User: The target is molybdenum cofactor biosynthesis protein C from Neisseria weaveri.

Target sequence: MINLTHLSENHTETMVDPSNKPEASATAKACGYINMNSDAIKLITQNNPQKTDVLGIARIAAIQGAKQTGFLIPLCQPAPLNHIRVDFESDLSLSRIKATVTATGNAKHSVEMDALMGVNIALLTIYDLLKAVDKNMALTHIHLQEKTNSKSENFTLTDKYENINY

Starting binder sequence: SNLAAGFLKMSKEQLKARFEQAAEVLLDNGEDPEELISSFKSMKNFLIEMAKLSGSEEEVKKLEKDLDEIVEELKEYLANQ

Folding the sequences together gives this model.
């Protein structure tokens, strides 16, 4: 039985107290691609019931994976994560899906590995769900795109792969 | 497929544990309960479709019944918050 009272919105809200000083935040964005054949990309870009199921499951997996980063990468420090956002962009002409994961957490902790983990797990999940349709998919160009910190100047790393074909 | 074969052999309790873990993570991430239910329905639908590819009609009906009950139990729990 799930005890959802420990996971409710009230649990999140009890961590916010107006008498406390605001905590600084840190954000990191990572992205990567999964390349696939035309049959697979058409399945994901066409209006059919399986499109939502595949990307929806991959989003769940990405959030789970990102929140486990500190327990999977031995020298990575576990960090409290405030939010994991997952975005997908399907590109029929390049025959690929781009996953973008944005991790937000406390500025005292680096969150770029959490964002990178989320991308890896999202793309691995898409691979797993589509492998019956395409046996030769490839995860490519997984990289850190941005990081920002409310205590310091923001840094944006240009996505050199946004327009690269192959 | 390997996904379908494993899930067809799971008890309802084992299946429920996986959905409960996903629910815990999504609630911790600040997800809207209605979007959370939608995510569980997507997981259920995909598992049922994969099971149809490799399972007997009886096995698929059992899996579908178990998953429907799990999703409904989660919906009731969330509605009572």
């Amino acid at each position: 039985m799930i005890n959802l009272t420990h996971l409710s919105e009230n649990h999140t809200e009890t961590m916010v107290d107006p008498s406390n000083k605001p905590e600084a935040s840190a954000t990191a964005k990572a992205c990567g691609y999964i390349n696939m054949n035309s049959d697979a990309i058409k399945l994901i870009t066409q209006n059919n019931p399986q499109k939502t199921d595949v990307l929806g499951i991959a989003r769940i997996a990405a959030i789970q994976g990102a929140k486990q980063t500190g327990f999977l990468i031995p020298l990575c420090q576990p960090a409290p994560l405030n939010h994991i956002r997952v975005d997908f962009e399907s590109d029929l002409s390049l025959s690929r899906i781009k996953a973008t994961v944005t991790a937000t957490g406390n500025a005292k902790h680096s969150v770029e590995m959490d964002a990178l983990m989320g991308v890896n797990i999202a793309l691995l999940t898409i691979y797993d769900l589509l492998k019956a349709v395409d046996k030769n998919m490839a995860l490519t160009h997984i990289h850190l795109q941005e990081k920002t910190n409310s205590k310091s100047e923001n840094f944006t790393l240009t996505d050199k792969y946004e327009n690269i074909n192959y | 497929s390997n996904l379908a074969a494993g899930f067809l052999k799971m008890s309802k309790e084992q299946l429920k544990a996986r959905f409960e873990q996903a629910a815990e993570v999504l609630l911790d991430n600040g997800e809207d309960p209605e979007e959370l239910i939608s995510s569980f329905k997507s997981m259920k639908n995909f598992l049922i479709e994969m099971a149809k590819l490799s399972g007997s009609e009886e096995e698929v009906k059992k899996l579908e019944k178990d998953l429907d009950e799990i999703v409904e139990e989660l919906k009731e729990y969330l509605a009572n918050q």

Model: All structures and binding effects discussed here are computed predictions, not measurements.

User: The first trial is N29L/Y77V. In helix 1, binder Asn29 lies against target Ile63, Lys67, His83 and Ile84, hydrogen bonding with the last two. Tyr77, in helix 3, touches target Leu4. What do the mutations do to the interaction?

Model: They are predicted to loosen it greatly, leaving no reliable binding arrangement. Leucine cannot make side-chain hydrogen bonds, which may matter beside the target's strand, though shrinking Tyr77 could also contribute. The start remains the baseline.

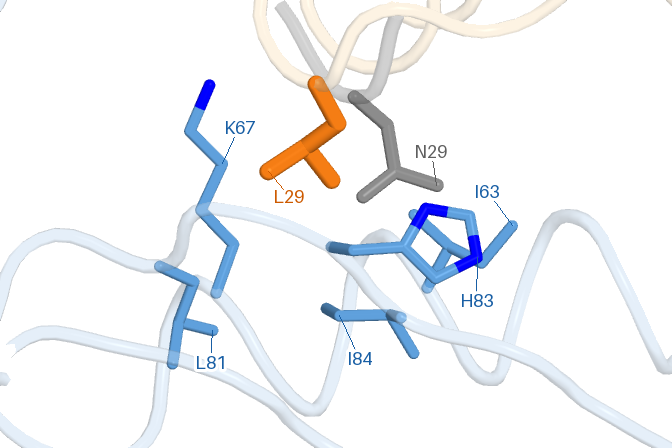
Binder mutation N29L near target Ile63, Lys67, His83 and Ile84, with the old side chain gray, the new one orange and target residues blue. Here and below, any dashes link polar atoms that lie close in one sampled model; only those that persist from model to model count as bonds in the text.

User: F19V/L27W changes helix 1, where Phe19 has no consistent target contact and Leu27 rests on target Leu4. How does its affinity compare with the baseline's?

Model: It is predicted to fall short. Trp27 reaches target Leu7 and His11 instead, and binder Asp28 loses its salt bridge to target Lys67. The bulky ring may disturb its neighbour, or losing Phe19 may weaken the binder's own packing.

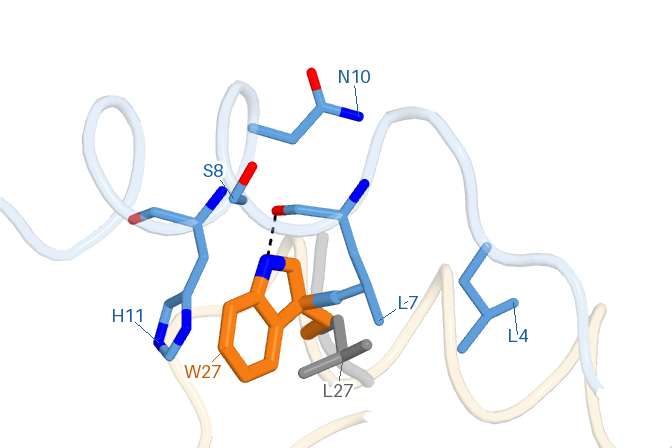
L27W near target Leu4, Leu7 and His11.

User: Ala23 in helix 1 grazes target Ile2, and the binder's loop residue Glu31 forms a salt bridge with target Arg59. How does A23S/E31R alter recognition?

Model: Predicted recognition worsens sharply, and the binder cannot be placed with confidence. Arg31 would face another positive charge, so repulsion is plausible, although Ser23 is not tested separately.

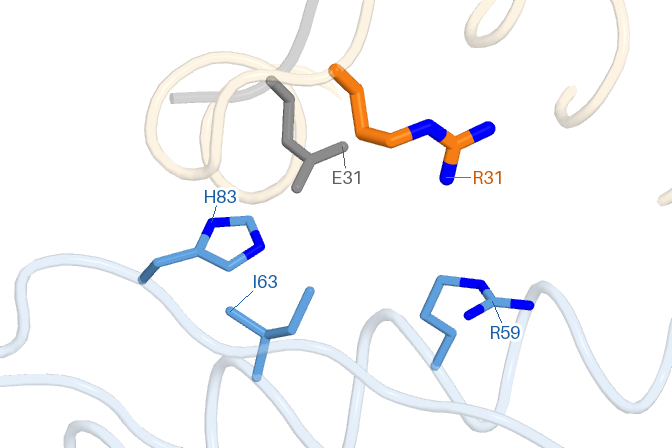
E31R near target Arg59, Ile63 and His83.

User: Ser39 in helix 2 brushes target Ile60, and Leu74 in helix 3 brushes target Ile2. Does S39M/L74M make the binder stickier?

Model: No, it is predicted to be less sticky. Met39 settles against Ile60, while Met74 has no lasting target contact. Extra hydrophobic contact at position 39 apparently does not offset whatever the pair costs.

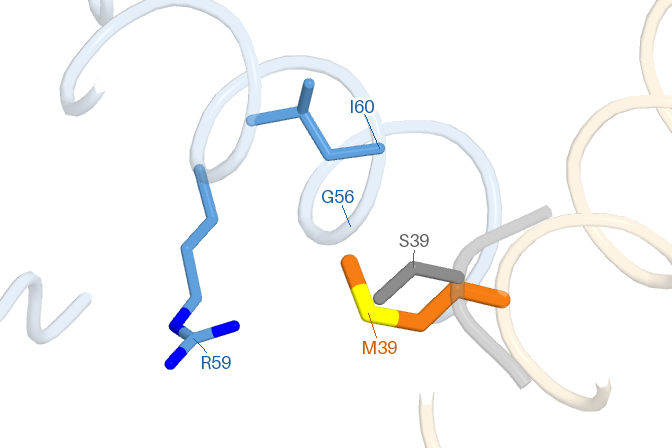
S39M near target Gly56, Arg59 and Ile60.

User: M43Q/L74Y replaces that same Leu74, along with helix 2's Met43, which rests on target Ile60. Does it gain or lose affinity?

Model: It loses predicted affinity. The binder repositions, Gln43 meets target Ile57, and Tyr74 makes no consistent contact. A polar amide probably suits these isoleucines less than methionine does, though both variants replacing Leu74 fare worse, so that leucine may matter too.

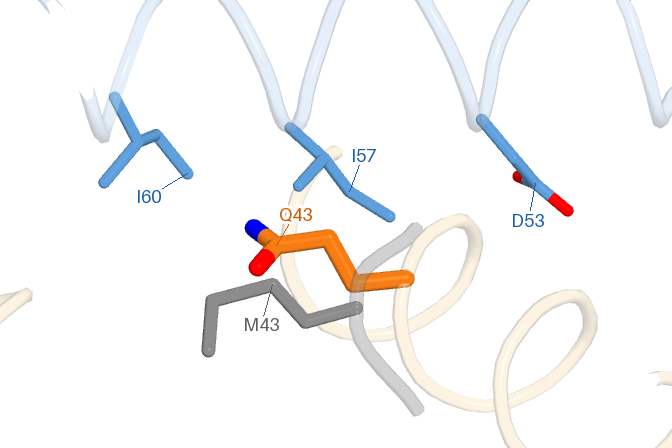
M43Q near target Asp53, Ile57 and Ile60.

User: Ala5, in the binder's opening loop, has no stable contact, while Val25 in helix 1 touches target Ile63, Gln64 and Lys67. Is A5Y/V25A better, worse or the same for binding?

Model: Better, by prediction, and it becomes the baseline. The binder shifts, Ala25 touches only Gln64, and Tyr5 has no steady partner. A smaller side chain may let helix 1 seat more comfortably, but neither mutation can be credited alone.

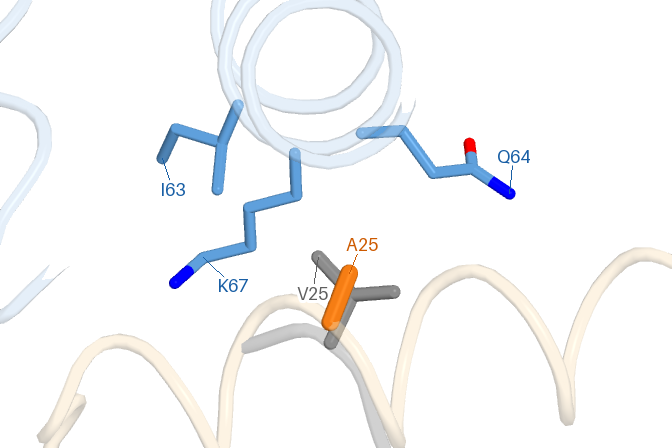
V25A near target Ile63, Gln64 and Lys67.

User: In this baseline, helix 1's Leu26 lies on target Ile60 and Ile63, and helix 2's Phe46 on target Asp53, Val54, Ile57 and Leu129. What does L26P/F46Y do to the interaction?

Model: The modelled interaction loosens greatly. Pro26 keeps only Ile60 and Tyr46 only Leu129. The binder moves, bringing Ala25 against target Ile63 and Lys67 and Glu31 against Ile63, while Asn29 leaves Lys67. Proline likely distorts the helix, and tyrosine's hydroxyl may fit poorly in a largely hydrophobic site.

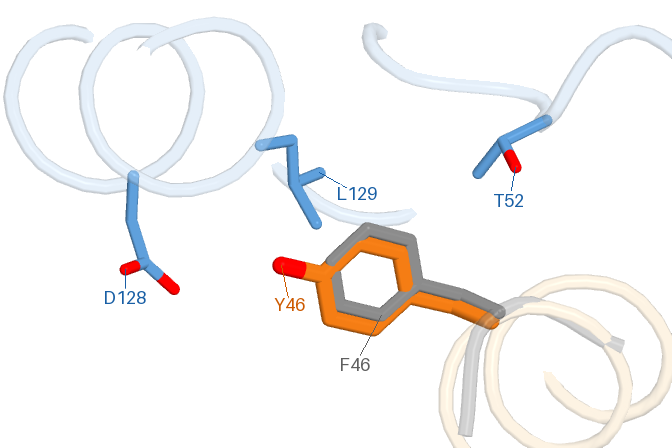
F46Y near target Thr52, Asp128 and Leu129, with the old binder laid onto the new pose.

User: L26I/E31K changes the leucine on target Ile60 and Ile63 and the glutamate paired with target Arg59. How does its affinity compare?

Model: It is predicted to fall far short of the baseline, with no dependable placement. Like arginine earlier, Lys31 probably repels Arg59. Isoleucine's branching near the backbone may also suit the helix less well.

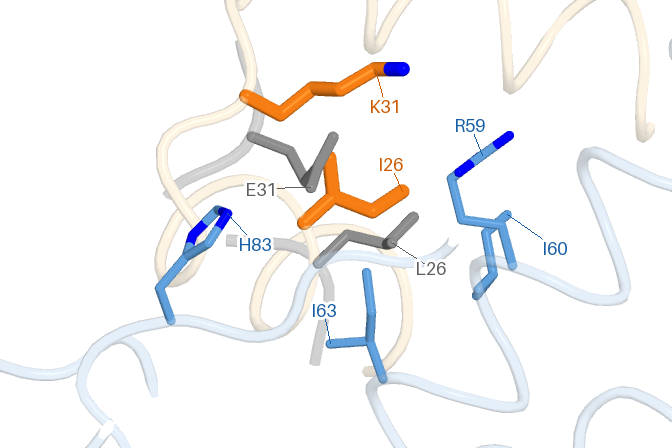
L26I/E31K near target Arg59, Ile60, Ile63 and His83.

User: Binder Asp28 and Glu31 form salt bridges with target Lys67 and Arg59, respectively. How does D28P/E31D alter recognition?

Model: Predicted recognition becomes much worse. Asp31 keeps its bridge, but Pro28 only skims target Lys67 and Asn82. Binder Asn29 loses Lys67, Met43 trades target Ile57 for Ile60, and Ser39 also settles on Ile60. Proline removes a charge pair and probably strains helix 1, though the shorter Asp31 may share responsibility.

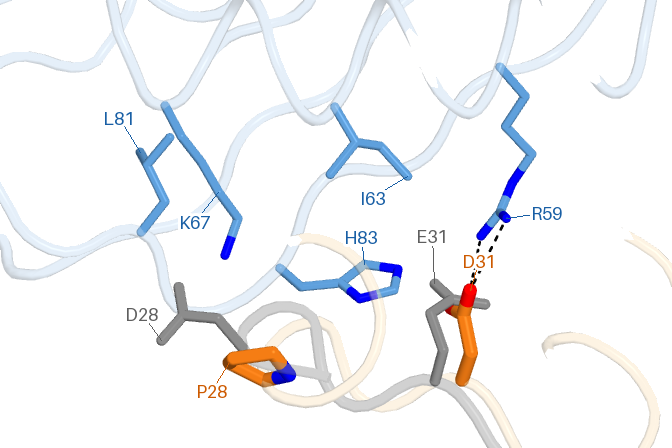
D28P/E31D near target Arg59, Ile63, Lys67 and His83.

User: In helix 2, Ser39 and Ser42 lightly touch target Ile60 and Asp53, respectively. Does S39E/S42G make the binder stickier?

Model: Yes, it is predicted to be stickier, and it becomes the baseline. Glu39 gives target Arg59 a second salt bridge alongside Glu31's, while Gly42 still just grazes Asp53. The added charge pair is the likeliest reason, although it is not isolated.

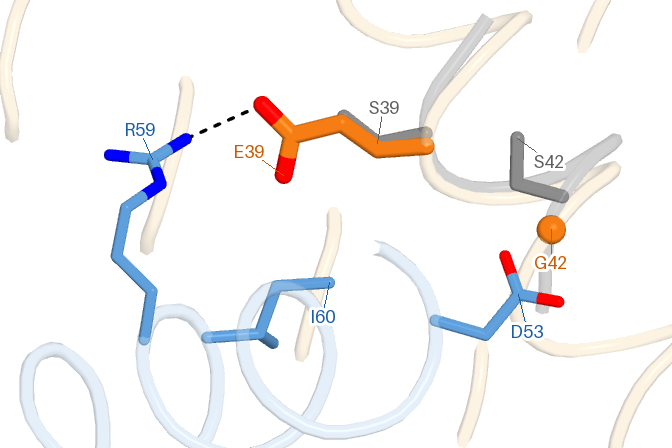
S39E/S42G near target Asp53, Arg59 and Ile60.

User: Neither Ala4 in the opening loop nor Asn80 in helix 3 holds a target contact. Does A4D/N80Q gain or lose affinity?

Model: Neither; predicted affinity is about unchanged, so the baseline stays. Asp4's backbone hydrogen bonds to target Lys131, binder Leu3 and Tyr5 meet target Ala132 and Lys131, and Gln80 stays free. These loop contacts seem to add little.

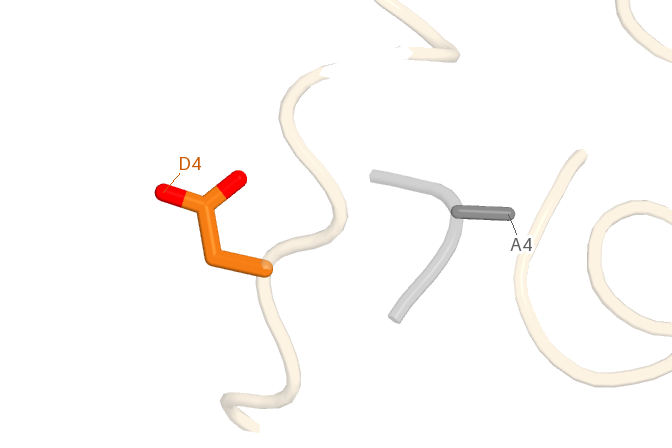
A4D with the old binder laid onto the new pose and no target residue close enough to draw.

User: Ala22 in helix 1 skims target Ile60 and Gln64, and Glu39 pairs with target Arg59. Is A22T/E39V better, worse or the same?

Model: Much worse, in the prediction. Thr22 presses on both its neighbours and hydrogen bonds to Gln64, while Val39 and binder Met43 contact Ile60. The lost salt bridge probably outweighs these additions, and threonine may also crowd a tight spot.

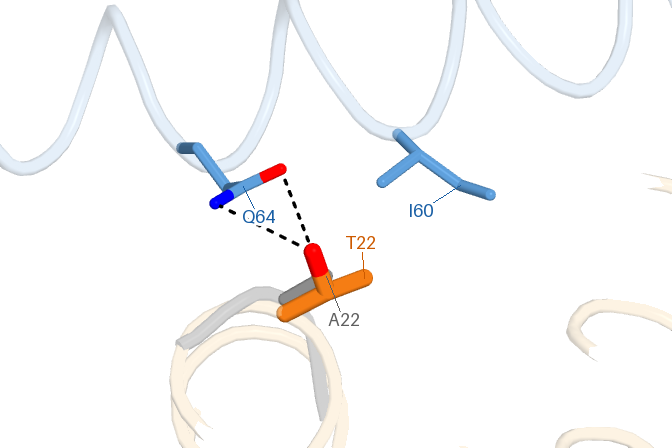
A22T near target Ile60 and Gln64.

User: The binder's Val60 and Glu64, both in helix 3, have no consistent target contacts. What does V60A/E64K do to the interaction?

Model: It is predicted to tighten it, making this the new baseline. Neither new residue engages the target, although binder Ala4 gains a backbone hydrogen bond to target Lys131. That bond brought no clear benefit with Asp4, so the contacts do not really explain the gain.

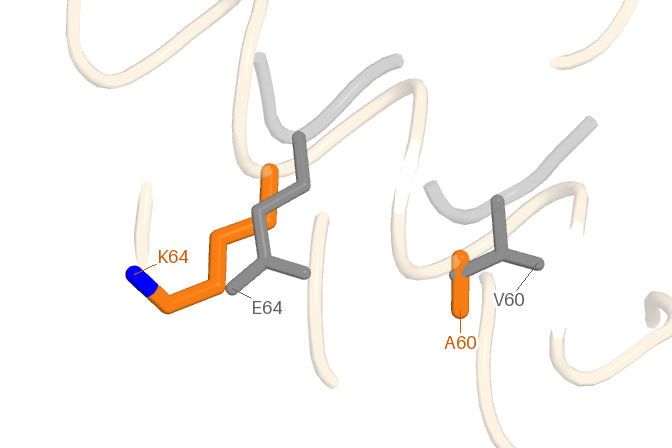
V60A/E64K, with no target residue close enough to draw.

User: A4D/E20V replaces Ala4, now bonded to target Lys131, and helix 1's Glu20, which currently has no steady contact. How does its affinity compare?

Model: It closely matches the baseline's predicted affinity and is not kept. Asp4 only brushes Lys131, and Val20 has no partner. The backbone bond appears dispensable.

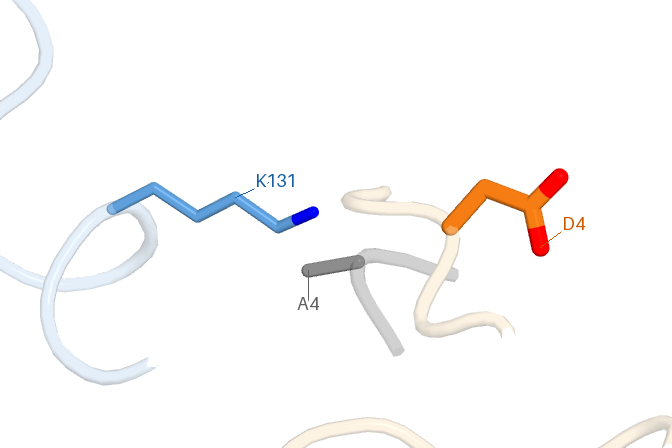
A4D near target Lys131.

User: In helix 2, Glu34 has no stable target contact and Leu53 grazes target Gln50. How does E34K/L53K alter recognition?

Model: Predicted recognition is essentially unchanged, so the baseline stands. Lys34 stays free, Lys53 still grazes Gln50, and Ala4's bond to target Lys131 disappears. Both positions are probably peripheral enough to tolerate a positive charge.

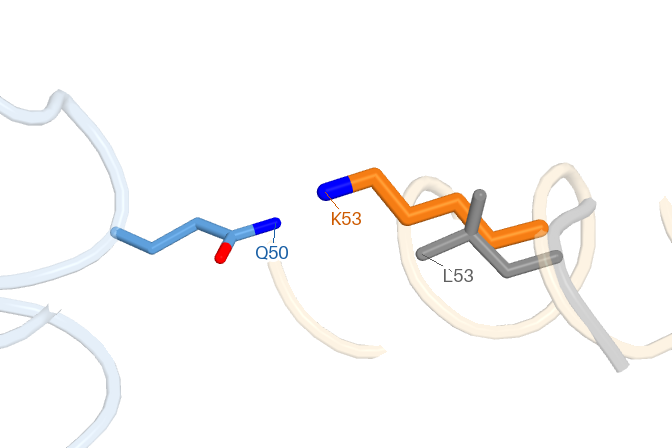
L53K near target Gln50.

User: The binder's Ser11, in a loop, and Glu57, in helix 3, both lack lasting target contacts. Does S11T/E57K make it stickier?

Model: No, it is predicted to be about equally sticky, and is not carried forward. The binder shifts, but neither new side chain engages the target, which may explain the tolerance.

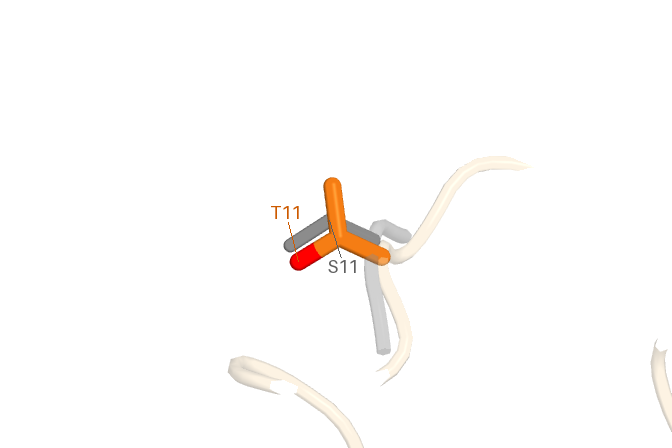
S11T, with no target residue close enough to draw.

User: Glu31 pairs with target Arg59, while Ser38 in helix 2 has no steady contact. Does E31D/S38E gain or lose affinity?

Model: It loses predicted affinity. Asp31 retains the bridge and Glu38 finds no partner, but binder Ala25 leaves target Gln64 and Asn29 leaves target Lys67. Both Asp31 variants lose that Asn29 contact, suggesting the shorter acid tugs helix 1 out of place.

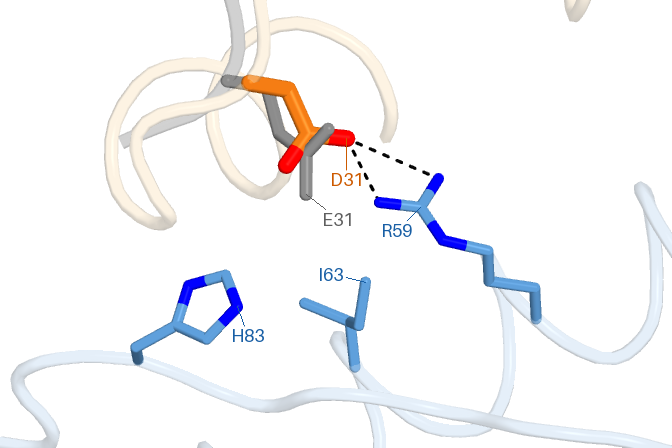
E31D near target Arg59, Ile63 and His83.

User: Which design is best overall, and what does this target want?

Model: The best carries A5Y/V25A/S39E/S42G/V60A/E64K and is predicted to bind far better than the start, with a confidently modelled interface.

Final sequence: SNLAYGFLKMSKEQLKARFEQAAEALLDNGEDPEELISEFKGMKNFLIEMAKLSGSEEEAKKLKKDLDEIVEELKEYLANQ

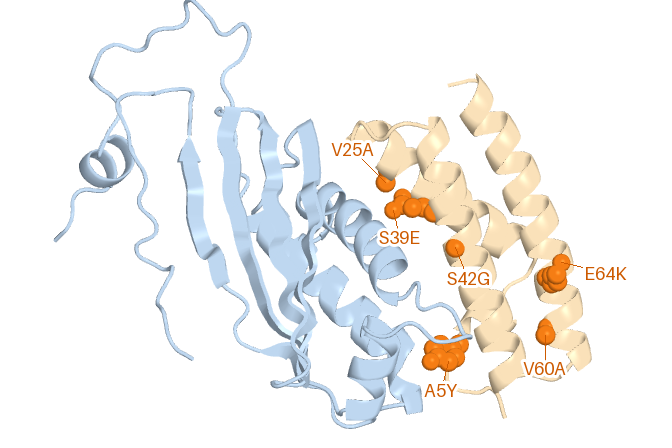
The whole final complex, with the target pale blue, the binder pale orange and side chains that differ from the start as orange spheres.

The predictions favor hydrophobic packing flanked by acidic residues, although paired mutations leave each position's share uncertain. Binder Leu26 covers target Ile60 and Ile63, Met43 meets Ile57, and Phe46 sits among Asp53, Val54, Ile57 and Leu129. Glutamates at binder positions 31 and 39 pair with target Arg59, and Asp28 pairs with Lys67. Binder Asn29 supplies hydrogen bonds to target His83 and Ile84, while small alanines at 22 and 25 appear to suit the surface around target Gln64. At the edge, binder Tyr5 now packs against target Leu129 and hydrogen bonds to its backbone.

The predictions argue against a positive or shortened side chain at 31, proline in helix 1, hydrophobic replacements at 29 or 39, more polar residues at 43 or 46, and replacing Leu74. They favor preserving the central packing and charge pairs over simply adding contacts.